# An antibody Fv against poly(A) polymerase

The target was a poly(A) polymerase from Eubacteriales, possibly a single domain of it.

Target sequence: MKVSNIKDIEKFFEVVDSCSGKVELVTGEGDRLNLKSKLSQYVSLANIFSGGEIPELEIVAYEKEDIDKLLSFMING

Starting heavy and light variable domains: VH: EVQLQESGPSLVKPSQTLSLTCSVTGDSTRGDQVSWIRKFPGNKLEYMGYILLDGNKNYHPSLKSRISITRDTSKNQHYLQLSSVTTEDTATYYCANVLLEYWGEGTLVTVSA VL: DIVLTQSPATLSVTPGDSVSLSCRASQSIGEVLHWYQQKSHESPRLLIKYADELESGIPSRFSGSGSGTDFTLSINSVETEDFGMYFCQQEDDPLVTFGGGTKLEIK

Backbone model:
């Protein structure tokens, strides 16, 4: 799924942490970062915000419950 | 792909500052953020820390008072400084990309009077 | 700190044997555990990511399993180039830690 307006990145990663399965960030270059790694989360933040803007992000999850959590966050957050 | 190479003195006296350079060539997108790791005699690995593009730093708690990790993006170089060294800092020092996928060759640093 | 305990410390085998190496975490780290091989005078080489994802270019005789606190690296039919040190590493905490290593040596 693609999102372009994540206002609370810290809260987003809390939701990712609550997911039971793999959650990936797909970069504009096509790289996949596994966000279950805290180090990868911090690297993702540094890469995303080094340009001073919040870009559109592509987030991929594989478990239905995880997809539902992420979609709920995007709608309500 | 990306290549990393450590350089610096192989012998440092106690109480001095250990200074190492990591030079990155090849794929700069995977080598613009690095981690430093050291291996002690006896094959124990210790993660030392990183600095990220946004300035976020994380250092091993036992090293926080003595360690500095910096970079010069214009030279594709990263630097490790460890102050007030003792013989217990004798180790092979590695730089690696921050996610630890690609490692340098390592450089042995001996701390001896 | 998350402590990773590897066992056995040394494993002596004959080429052709199949072996399993253990790594136990002091707390649950989900699947965020990686395995490295380090031969004498070489840098660590990434073998397995996220407990069971084989890195590109690594022979299929290597495999990984586990989650939570108990993890296993398996080598089916050990070859002579496989002897050396094996380390597990976690990054569920951004303060990365390594296990103490298992030495795989010829019997």
């Amino acid at each position: 799924m693609k999102v372009s307006n994540i206002k609370d990145i810290e809260k987003f990663f809390e939701v990712v942490d609550s997911c039971s399965g793999k959650v990936e960030l797909v970069t504009g270059e096509g790289d996949r970062l596994n966000l279950k790694s805290k180090l990868s989360q911090y690297v993702s933040l540094a890469n995303i915000f080094s340009g001073g803007e919040i870009p559109e992000l592509e987030i991929v999850a594989y478990e239905k419950e995880d997809i539902d959590k992420l979609l709920s966050f995007m709608i309500n957050g | 792909e990306v290549q990393l190479q450590e350089s610096g003195p192989s012998l440092v006296k106690p109480s001095q500052t250990l200074s190492l350079t990591c030079s990155v060539t090849g794929d700069s997108t995977r080598g613009d953020q690095v981690s430093w790791i050291r291996k002690f005699p006896g094959n124990k690995l210790e993660y030392m820390g990183y600095i990220l593009l946004d300035g976020n730093k994380n250092y091993h708690p036992s090293l926080k008072s003595r360690i500095s990790i910096t970079r010069d993006t214009s030279k594709n170089q990263h630097y490790l400084q460890l102050s007030s060294v003792t013989t217990e800092d004798t180790a092979t020092y590695y730089c690696a990309n921050v996610l630890l996928e690609y490692w340098g060759e390592g450089t042995l640093v001996t701390v001896s009077a | 700190d998350i402590v990773l305990t590897q066992s056995p410390a040394t494993l002596s085998v004959t080429p052709g044997d199949s072996v399993s190496l253990s790594c136990r975490a002091s707390q649950s780290i989900g699947e965020v555990l990686h395995w490295y091989q380090q031969k004498s005078h070489e840098s660590p080489r990434l073998l397995i990511k996220y407990a069971d994802e084989l890195e590109s270019g690594i022979p299929s005789r290597f495999s990984g399993s586990g989650s939570g606190t108990d993890f296993t690296l398996s080598i089916n039919s050990v070859e002579t180039e496989d002897f050396g040190m094996y380390f597990c590493q976690q990054e569920d905490d951004p303060l990365v830690t390594f296990g103490g290593g298992t030495k795989l040596e010829i019997k």

The site centred on a helical stretch of the target from Lys38 to Asn47, displaying Leu39, Tyr42, Val43 and Ala46. Ser37 led into it, with Lys22, Asn34 and Ser50 around the edges. Numbering is sequential along each chain rather than by an antibody scheme, and binder residues are marked heavy or light. All structures and binding outcomes here were computed, not measured.

## The light chain around target Ser37

Light Asp92→Tyr was likely neutral for binding, relative to the starting design. Both side chains at this CDR-L3 position only grazed target Lys36 and Lys38, so the ring apparently found little to grip. The aspartate stayed.

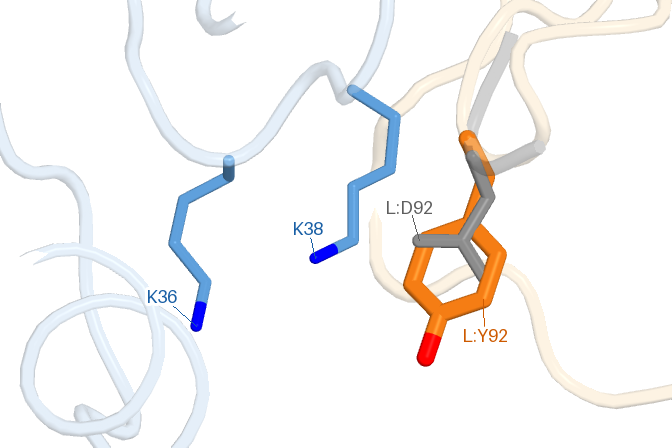
Light Asp92→Tyr beside target Lys36 and Lys38, with the old side chain gray, the new one orange and target residues blue. Only one of the repeated predictions is pictured each time, with dashes for its possible hydrogen bonds; the discussion ignores those that don't recur across predictions.

For binding to the target, light Tyr50→Arg was predicted to be detrimental. The CDR-L2 tyrosine had rested against target Asn34 and Ser37, whereas the mutant could not be placed reliably. A flexible, charged chain probably made a poor replacement for a flat ring, and the tyrosine was kept.

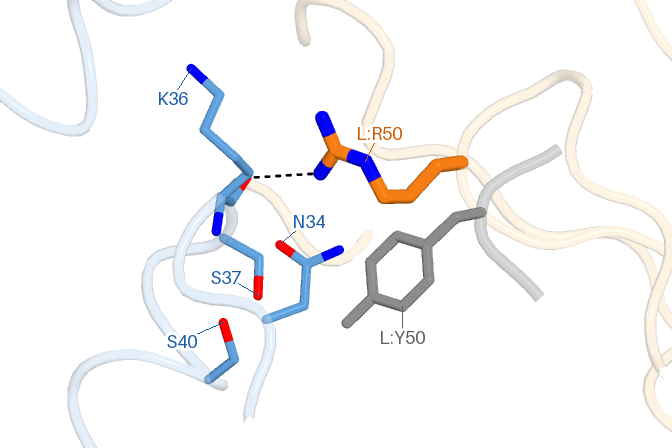
Light Tyr50→Arg with target Asn34, Lys36, Ser37 and Ser40.

The modelled interaction between the target and the light Glu91→Arg mutant suffered greatly. The CDR-L3 glutamate had hydrogen-bonded to target Ser37, paired backbones with Lys38 and touched Leu39. The mutant had no dependable pose and was dropped. The amino end of a helix generally favors negative charge, so reversing the charge here may have been the problem.

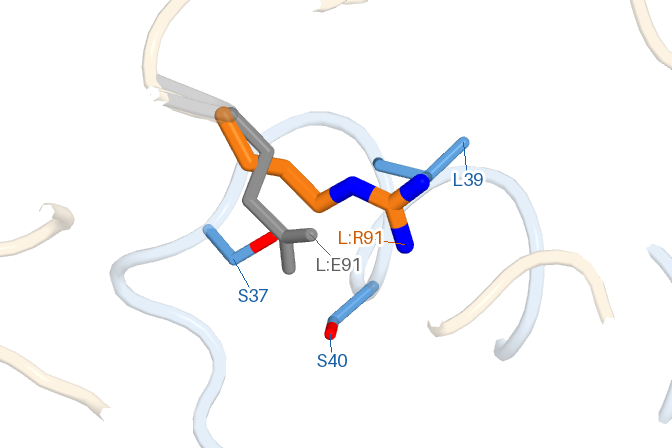
Light Glu91→Arg, laid onto the earlier design's pose, with target Ser37, Leu39 and Ser40.

Introducing heavy Asn58→Leu + light Glu91→Asp gave an improvement in predicted binding. Heavy position 58, in CDR-H2, made no consistent contact before or after. Light Asp91 kept the bonds to target Ser37 and Lys38 and added a backbone hydrogen bond with Leu39. The shorter acid may have drawn the loop closer, although neither substitution was tested alone. This mutant became the best design so far.

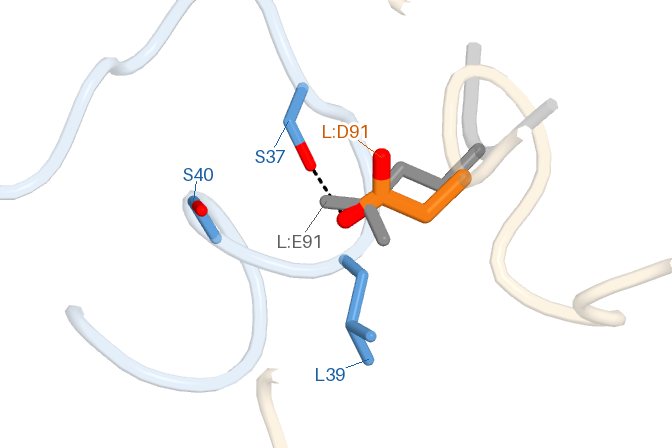
Light Glu91→Asp with target Ser37, Leu39 and Ser40.

## CDR-H2 and CDR-L2, on either flank

The binder bearing heavy Leu52→Val + heavy Asn56→Tyr + light Tyr50→Thr + light Asp91→Asn was predicted to engage the target far less tightly than the best design so far. Heavy Leu52 had covered target Tyr42 and Ala46, while heavy Asn56 had made no lasting contact. The light substitutions removed a ring and a negative charge near target Ser37. With four changes and no trustworthy pose, the cause could not be assigned, and all were discarded.

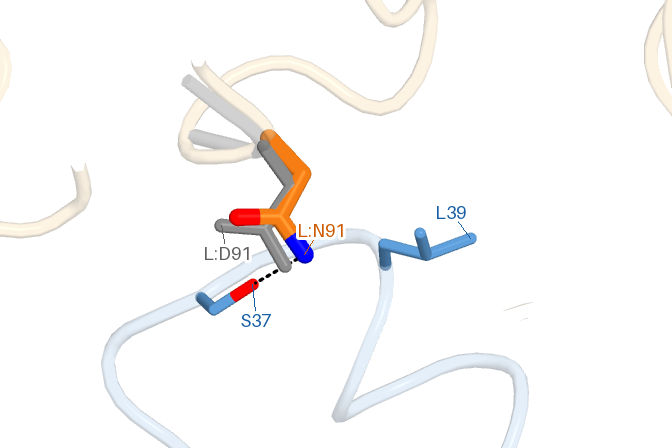
Light Asp91→Asn with target Ser37 and Leu39.

Heavy Leu53→Ser was likely neutral for binding, relative to the best design so far. The leucine had leaned on target Ser50, and the serine instead hydrogen-bonded to the backbone of target Ala46. The exchange of packing for a polar bond seemed even, and the leucine remained.

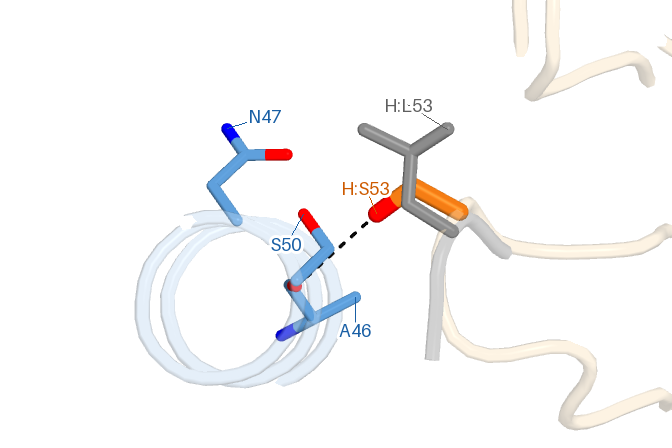
Heavy Leu53→Ser with target Ala46, Asn47 and Ser50.

For predicted binding, heavy Leu53→His + heavy Asp54→Leu + light Tyr50→Asn + light Glu53→Gly was strongly detrimental. The original heavy residues had touched target Ser50 and Ala46, light Tyr50 had covered target Asn34 and Ser37, and light Glu53 had formed a salt bridge with target Lys22. Disturbing both flanks may have removed too much support, but the mutant's pose was too uncertain to tell. It was set aside.

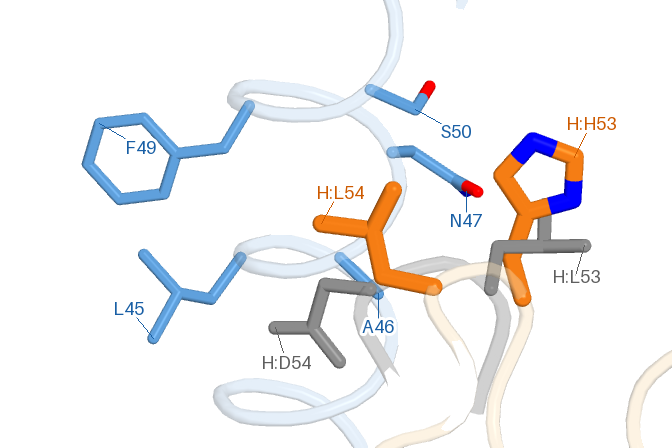
Heavy Leu53→His + heavy Asp54→Leu with target Leu45, Ala46, Asn47, Phe49 and Ser50.

The computed interaction between the target and the heavy Thr29→Ile + heavy Leu53→Ser mutant was essentially unaffected. The serine replaced leucine packing with hydrogen bonds to target Asn47, Ser50 and the Ala46 backbone. In CDR-H1, the isoleucine newly brushed target Asp31, while heavy Arg30 lost its salt bridge to that residue. Gains and losses may have cancelled, and neither substitution was adopted.

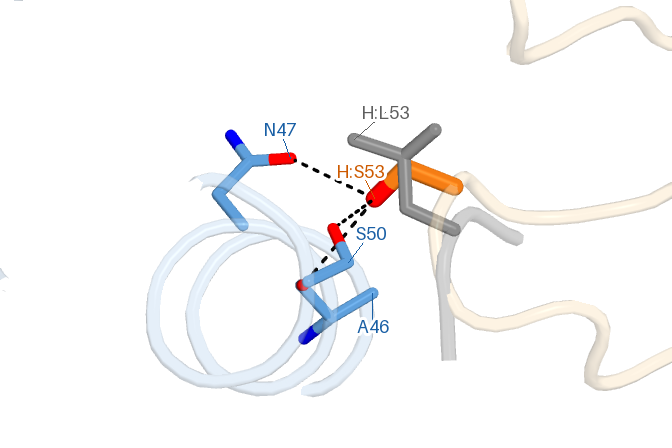
Heavy Leu53→Ser with target Ala46, Asn47 and Ser50.

Introducing light Glu53→Arg brought a decline in predicted binding. The arginine found a salt bridge with target Glu24, but gave up the one with Lys22 and put positive charge near both Lys22 and Arg32 of the target. Light Tyr50 and light Asp91 also lost contacts, although light Glu31 gained a hydrogen bond to target Asn34. Repulsion probably outweighed the gains, and the glutamate stayed.

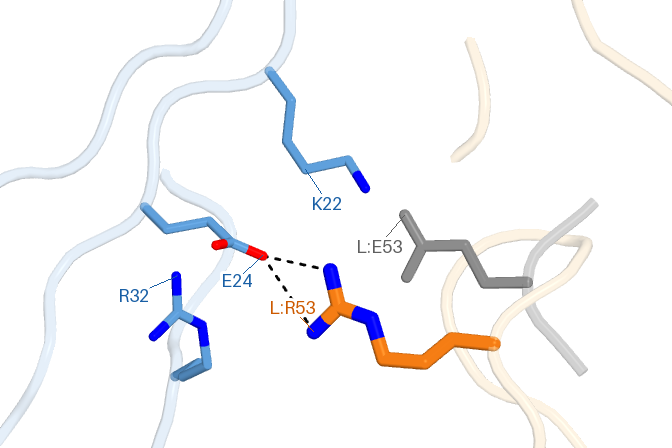
Light Glu53→Arg with target Lys22, Glu24 and Arg32.

## CDR-L3 beside target Lys38 and Tyr42

The binder bearing light Asp92→Tyr, now alongside heavy Leu58 and light Asp91, was predicted to engage the target more tightly than the best design so far. Where the aspartate had only skimmed the surface, the tyrosine formed a backbone hydrogen bond with target Lys38. Meanwhile, light Asp91 lost its backbone pairings with target Lys38 and Leu39, light Tyr50 lost its packing against target Ser37, and light Glu53 approached the like-charged target Glu24. These contacts did not readily explain the gain, but the contrast with the earlier neutral result showed that a substitution's value could depend on its background. The tyrosine was carried forward.

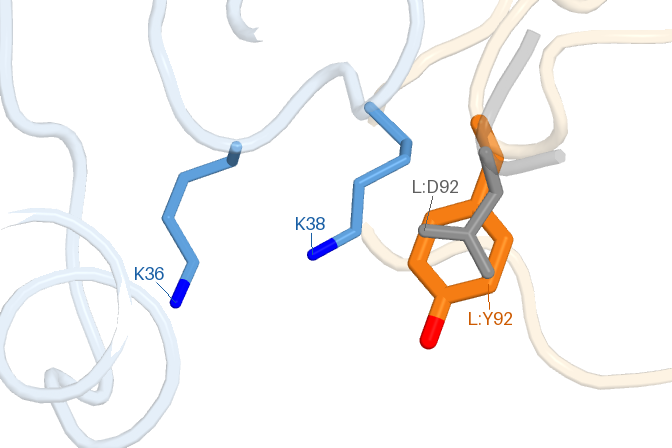
Light Asp92→Tyr with target Lys36 and Lys38.

Heavy Tyr50→Phe + heavy Leu53→Ser + light Asp93→Ser + light Pro94→Asp was likely beneficial for binding, relative to the best design so far. Light Asp94 hydrogen-bonded to target Tyr42, replacing the proline's packing against Lys38 and Tyr42, and light Ser93 just reached target Lys38. Heavy Phe50 kept its contact with target Leu39 and, like heavy Leu58, now also met target Tyr42.

At target Asn47, a hydrogen bond from heavy Ser53 replaced one from heavy Gln33, and heavy Arg30 moved in from target Asp31. Giving target Tyr42 both nonpolar neighbors and a polar partner plausibly helped, although no single substitution could be credited. All four were kept.

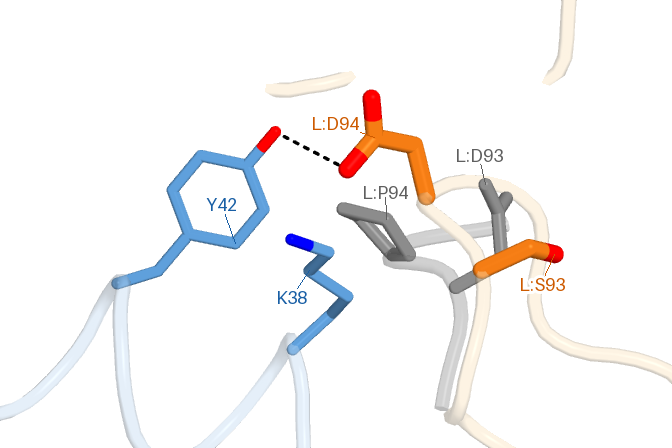
Light Pro94→Asp + light Asp93→Ser with target Lys38 and Tyr42, the old binder laid onto the new pose.

## The heavy chain over target Leu39 and Val43

For binding to the target, heavy Leu58→Ile + heavy Leu99→Phe was computed to be neutral. The isoleucine preserved the contact with target Tyr42. The CDR-H3 phenylalanine retained target Leu39, Ser40 and Val43 and extended to Leu33, but heavy Leu100 and light Asp91 each lost an interaction with target Leu39. The extra bulk seemed to gain contact at its neighbors' expense, and the pair was not kept.

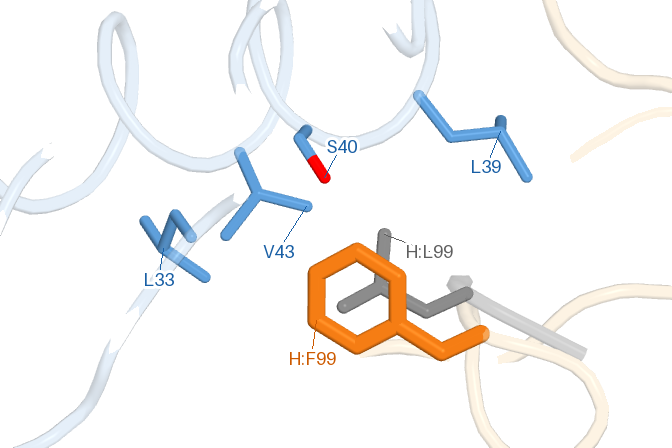
Heavy Leu99→Phe with target Leu33, Leu39, Ser40 and Val43.

The predicted interaction between the target and the heavy Gln33→His + light Val32→Ala mutant suffered severely. The histidine lay against target Val43 and hydrogen-bonded to Asn47, both of which the glutamine had by now only grazed. However, heavy Arg30 and heavy Ser53 lost their hold on target Asn47. In CDR-L1, the alanine scarcely reached target Lys36 and Ser37, where the valine had fitted closely. Either competition or lost packing could have been responsible, and both substitutions were dropped.

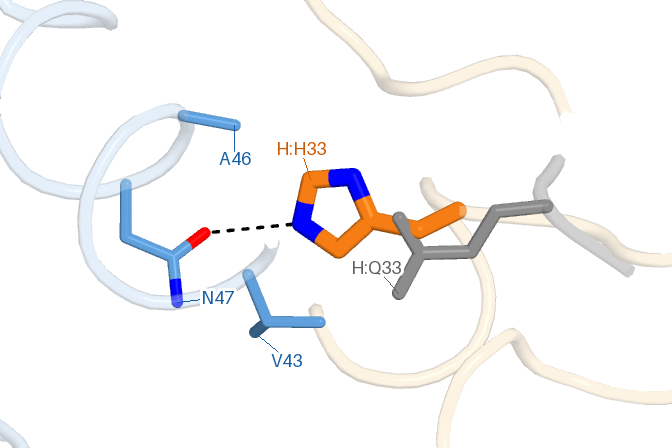
Heavy Gln33→His with target Val43, Ala46 and Asn47.

## The amino end of the target helix

Introducing heavy Val98→Phe + light Asp91→Gln produced a large decline in modelled binding. The CDR-H3 phenylalanine added target Leu39 and Tyr42 to the valine's contact with Val43, while heavy Leu99 lost target Ser40. The glutamine still bonded to target Ser37 and Lys38, but not to the Leu39 backbone. Crowding by the ring, loss of the charge or both may have mattered, and the mutant was discarded.

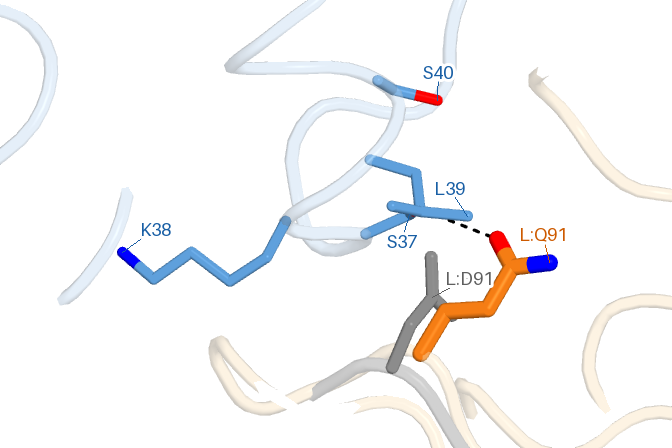
Light Asp91→Gln with target Ser37, Lys38, Leu39 and Ser40.

The binder bearing light Asp91→Leu alone was expected to engage the target far less tightly than the best design so far. The leucine kept the packing and the bonds made by its own backbone, but its side chain could not hydrogen-bond to target Ser37 or the Leu39 backbone. Heavy Leu99, heavy Leu100 and light Tyr50 lost contacts too. Since leucine resembles aspartate in shape, this pointed to the carboxylate as the important feature. The aspartate stayed.

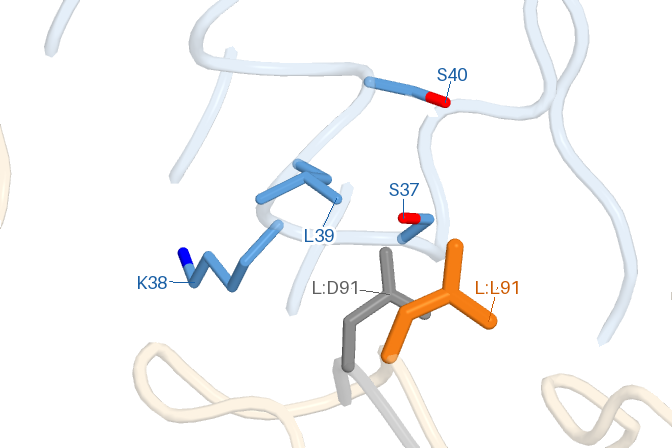
Light Asp91→Leu with target Ser37, Lys38, Leu39 and Ser40.

Heavy Ser53→Thr + heavy Leu100→Arg + light Tyr50→Ile + light Tyr92→Asn was likely detrimental to binding, relative to the best design so far. The threonine still bonded to target Asn47, the arginine still lay against target Leu39, and the asparagine only brushed target Lys38. The isoleucine touched target Lys22 and Asn34 but lacked the tyrosine's contact with Ser37 and hydrogen bond to Ser40. That loss was one possible cause, though heavy-chain packing also rearranged along the helix. None of the four was kept.

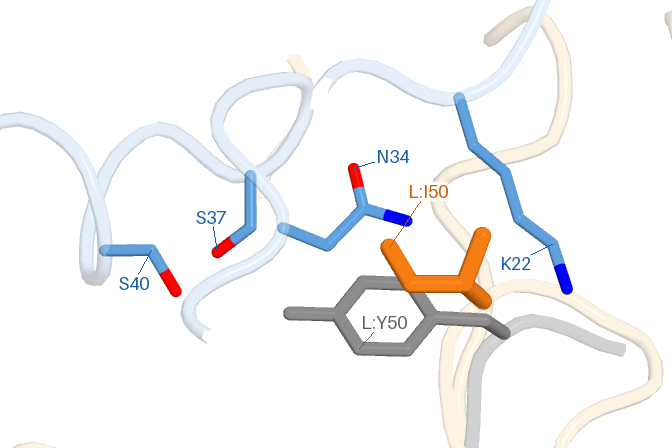
Light Tyr50→Ile with target Lys22, Asn34, Ser37 and Ser40.

## The whole interface

The best design overall carried heavy Tyr50→Phe + heavy Leu53→Ser + heavy Asn58→Leu + light Glu91→Asp + light Asp92→Tyr + light Asp93→Ser + light Pro94→Asp. Its predicted binding was far better than that of the starting design, and its interface was modelled with moderate confidence.

Final sequences: VH: EVQLQESGPSLVKPSQTLSLTCSVTGDSTRGDQVSWIRKFPGNKLEYMGFILSDGNKLYHPSLKSRISITRDTSKNQHYLQLSSVTTEDTATYYCANVLLEYWGEGTLVTVSA VL: DIVLTQSPATLSVTPGDSVSLSCRASQSIGEVLHWYQQKSHESPRLLIKYADELESGIPSRFSGSGSGTDFTLSINSVETEDFGMYFCQQDYSDLVTFGGGTKLEIK

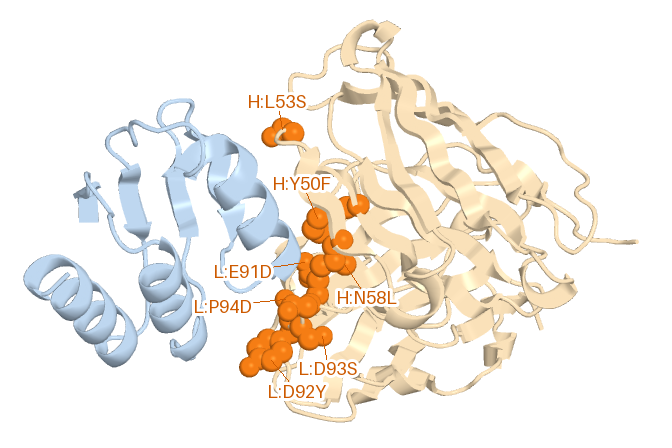
The final complex, with the target pale blue, the binder pale orange and side chains that differ from the start as orange spheres.

The predictions most clearly favored an acid, probably best an aspartate, at light 91, facing target Ser37 and the start of the helix. Every mutant with arginine, leucine, asparagine or glutamine there fared far worse, although the last two came with other changes. They also favored tyrosine at light 50, glutamate at light 53 opposite target Lys22 and, in a suitable background, tyrosine at light 92.

With less direct evidence, they favored nonpolar side chains at heavy 50, 52, 58 and 98 to 100 over target Leu39, Tyr42, Val43 and Ala46, and valine at light 32 against the preceding loop. Hydrogen-bonding side chains at light 94 and heavy 53 served target Tyr42 and Asn47. The predictions argued against positive charge at light 50, 53 or 91, and gave no support to enlarging CDR-H3 side chains merely to add contacts.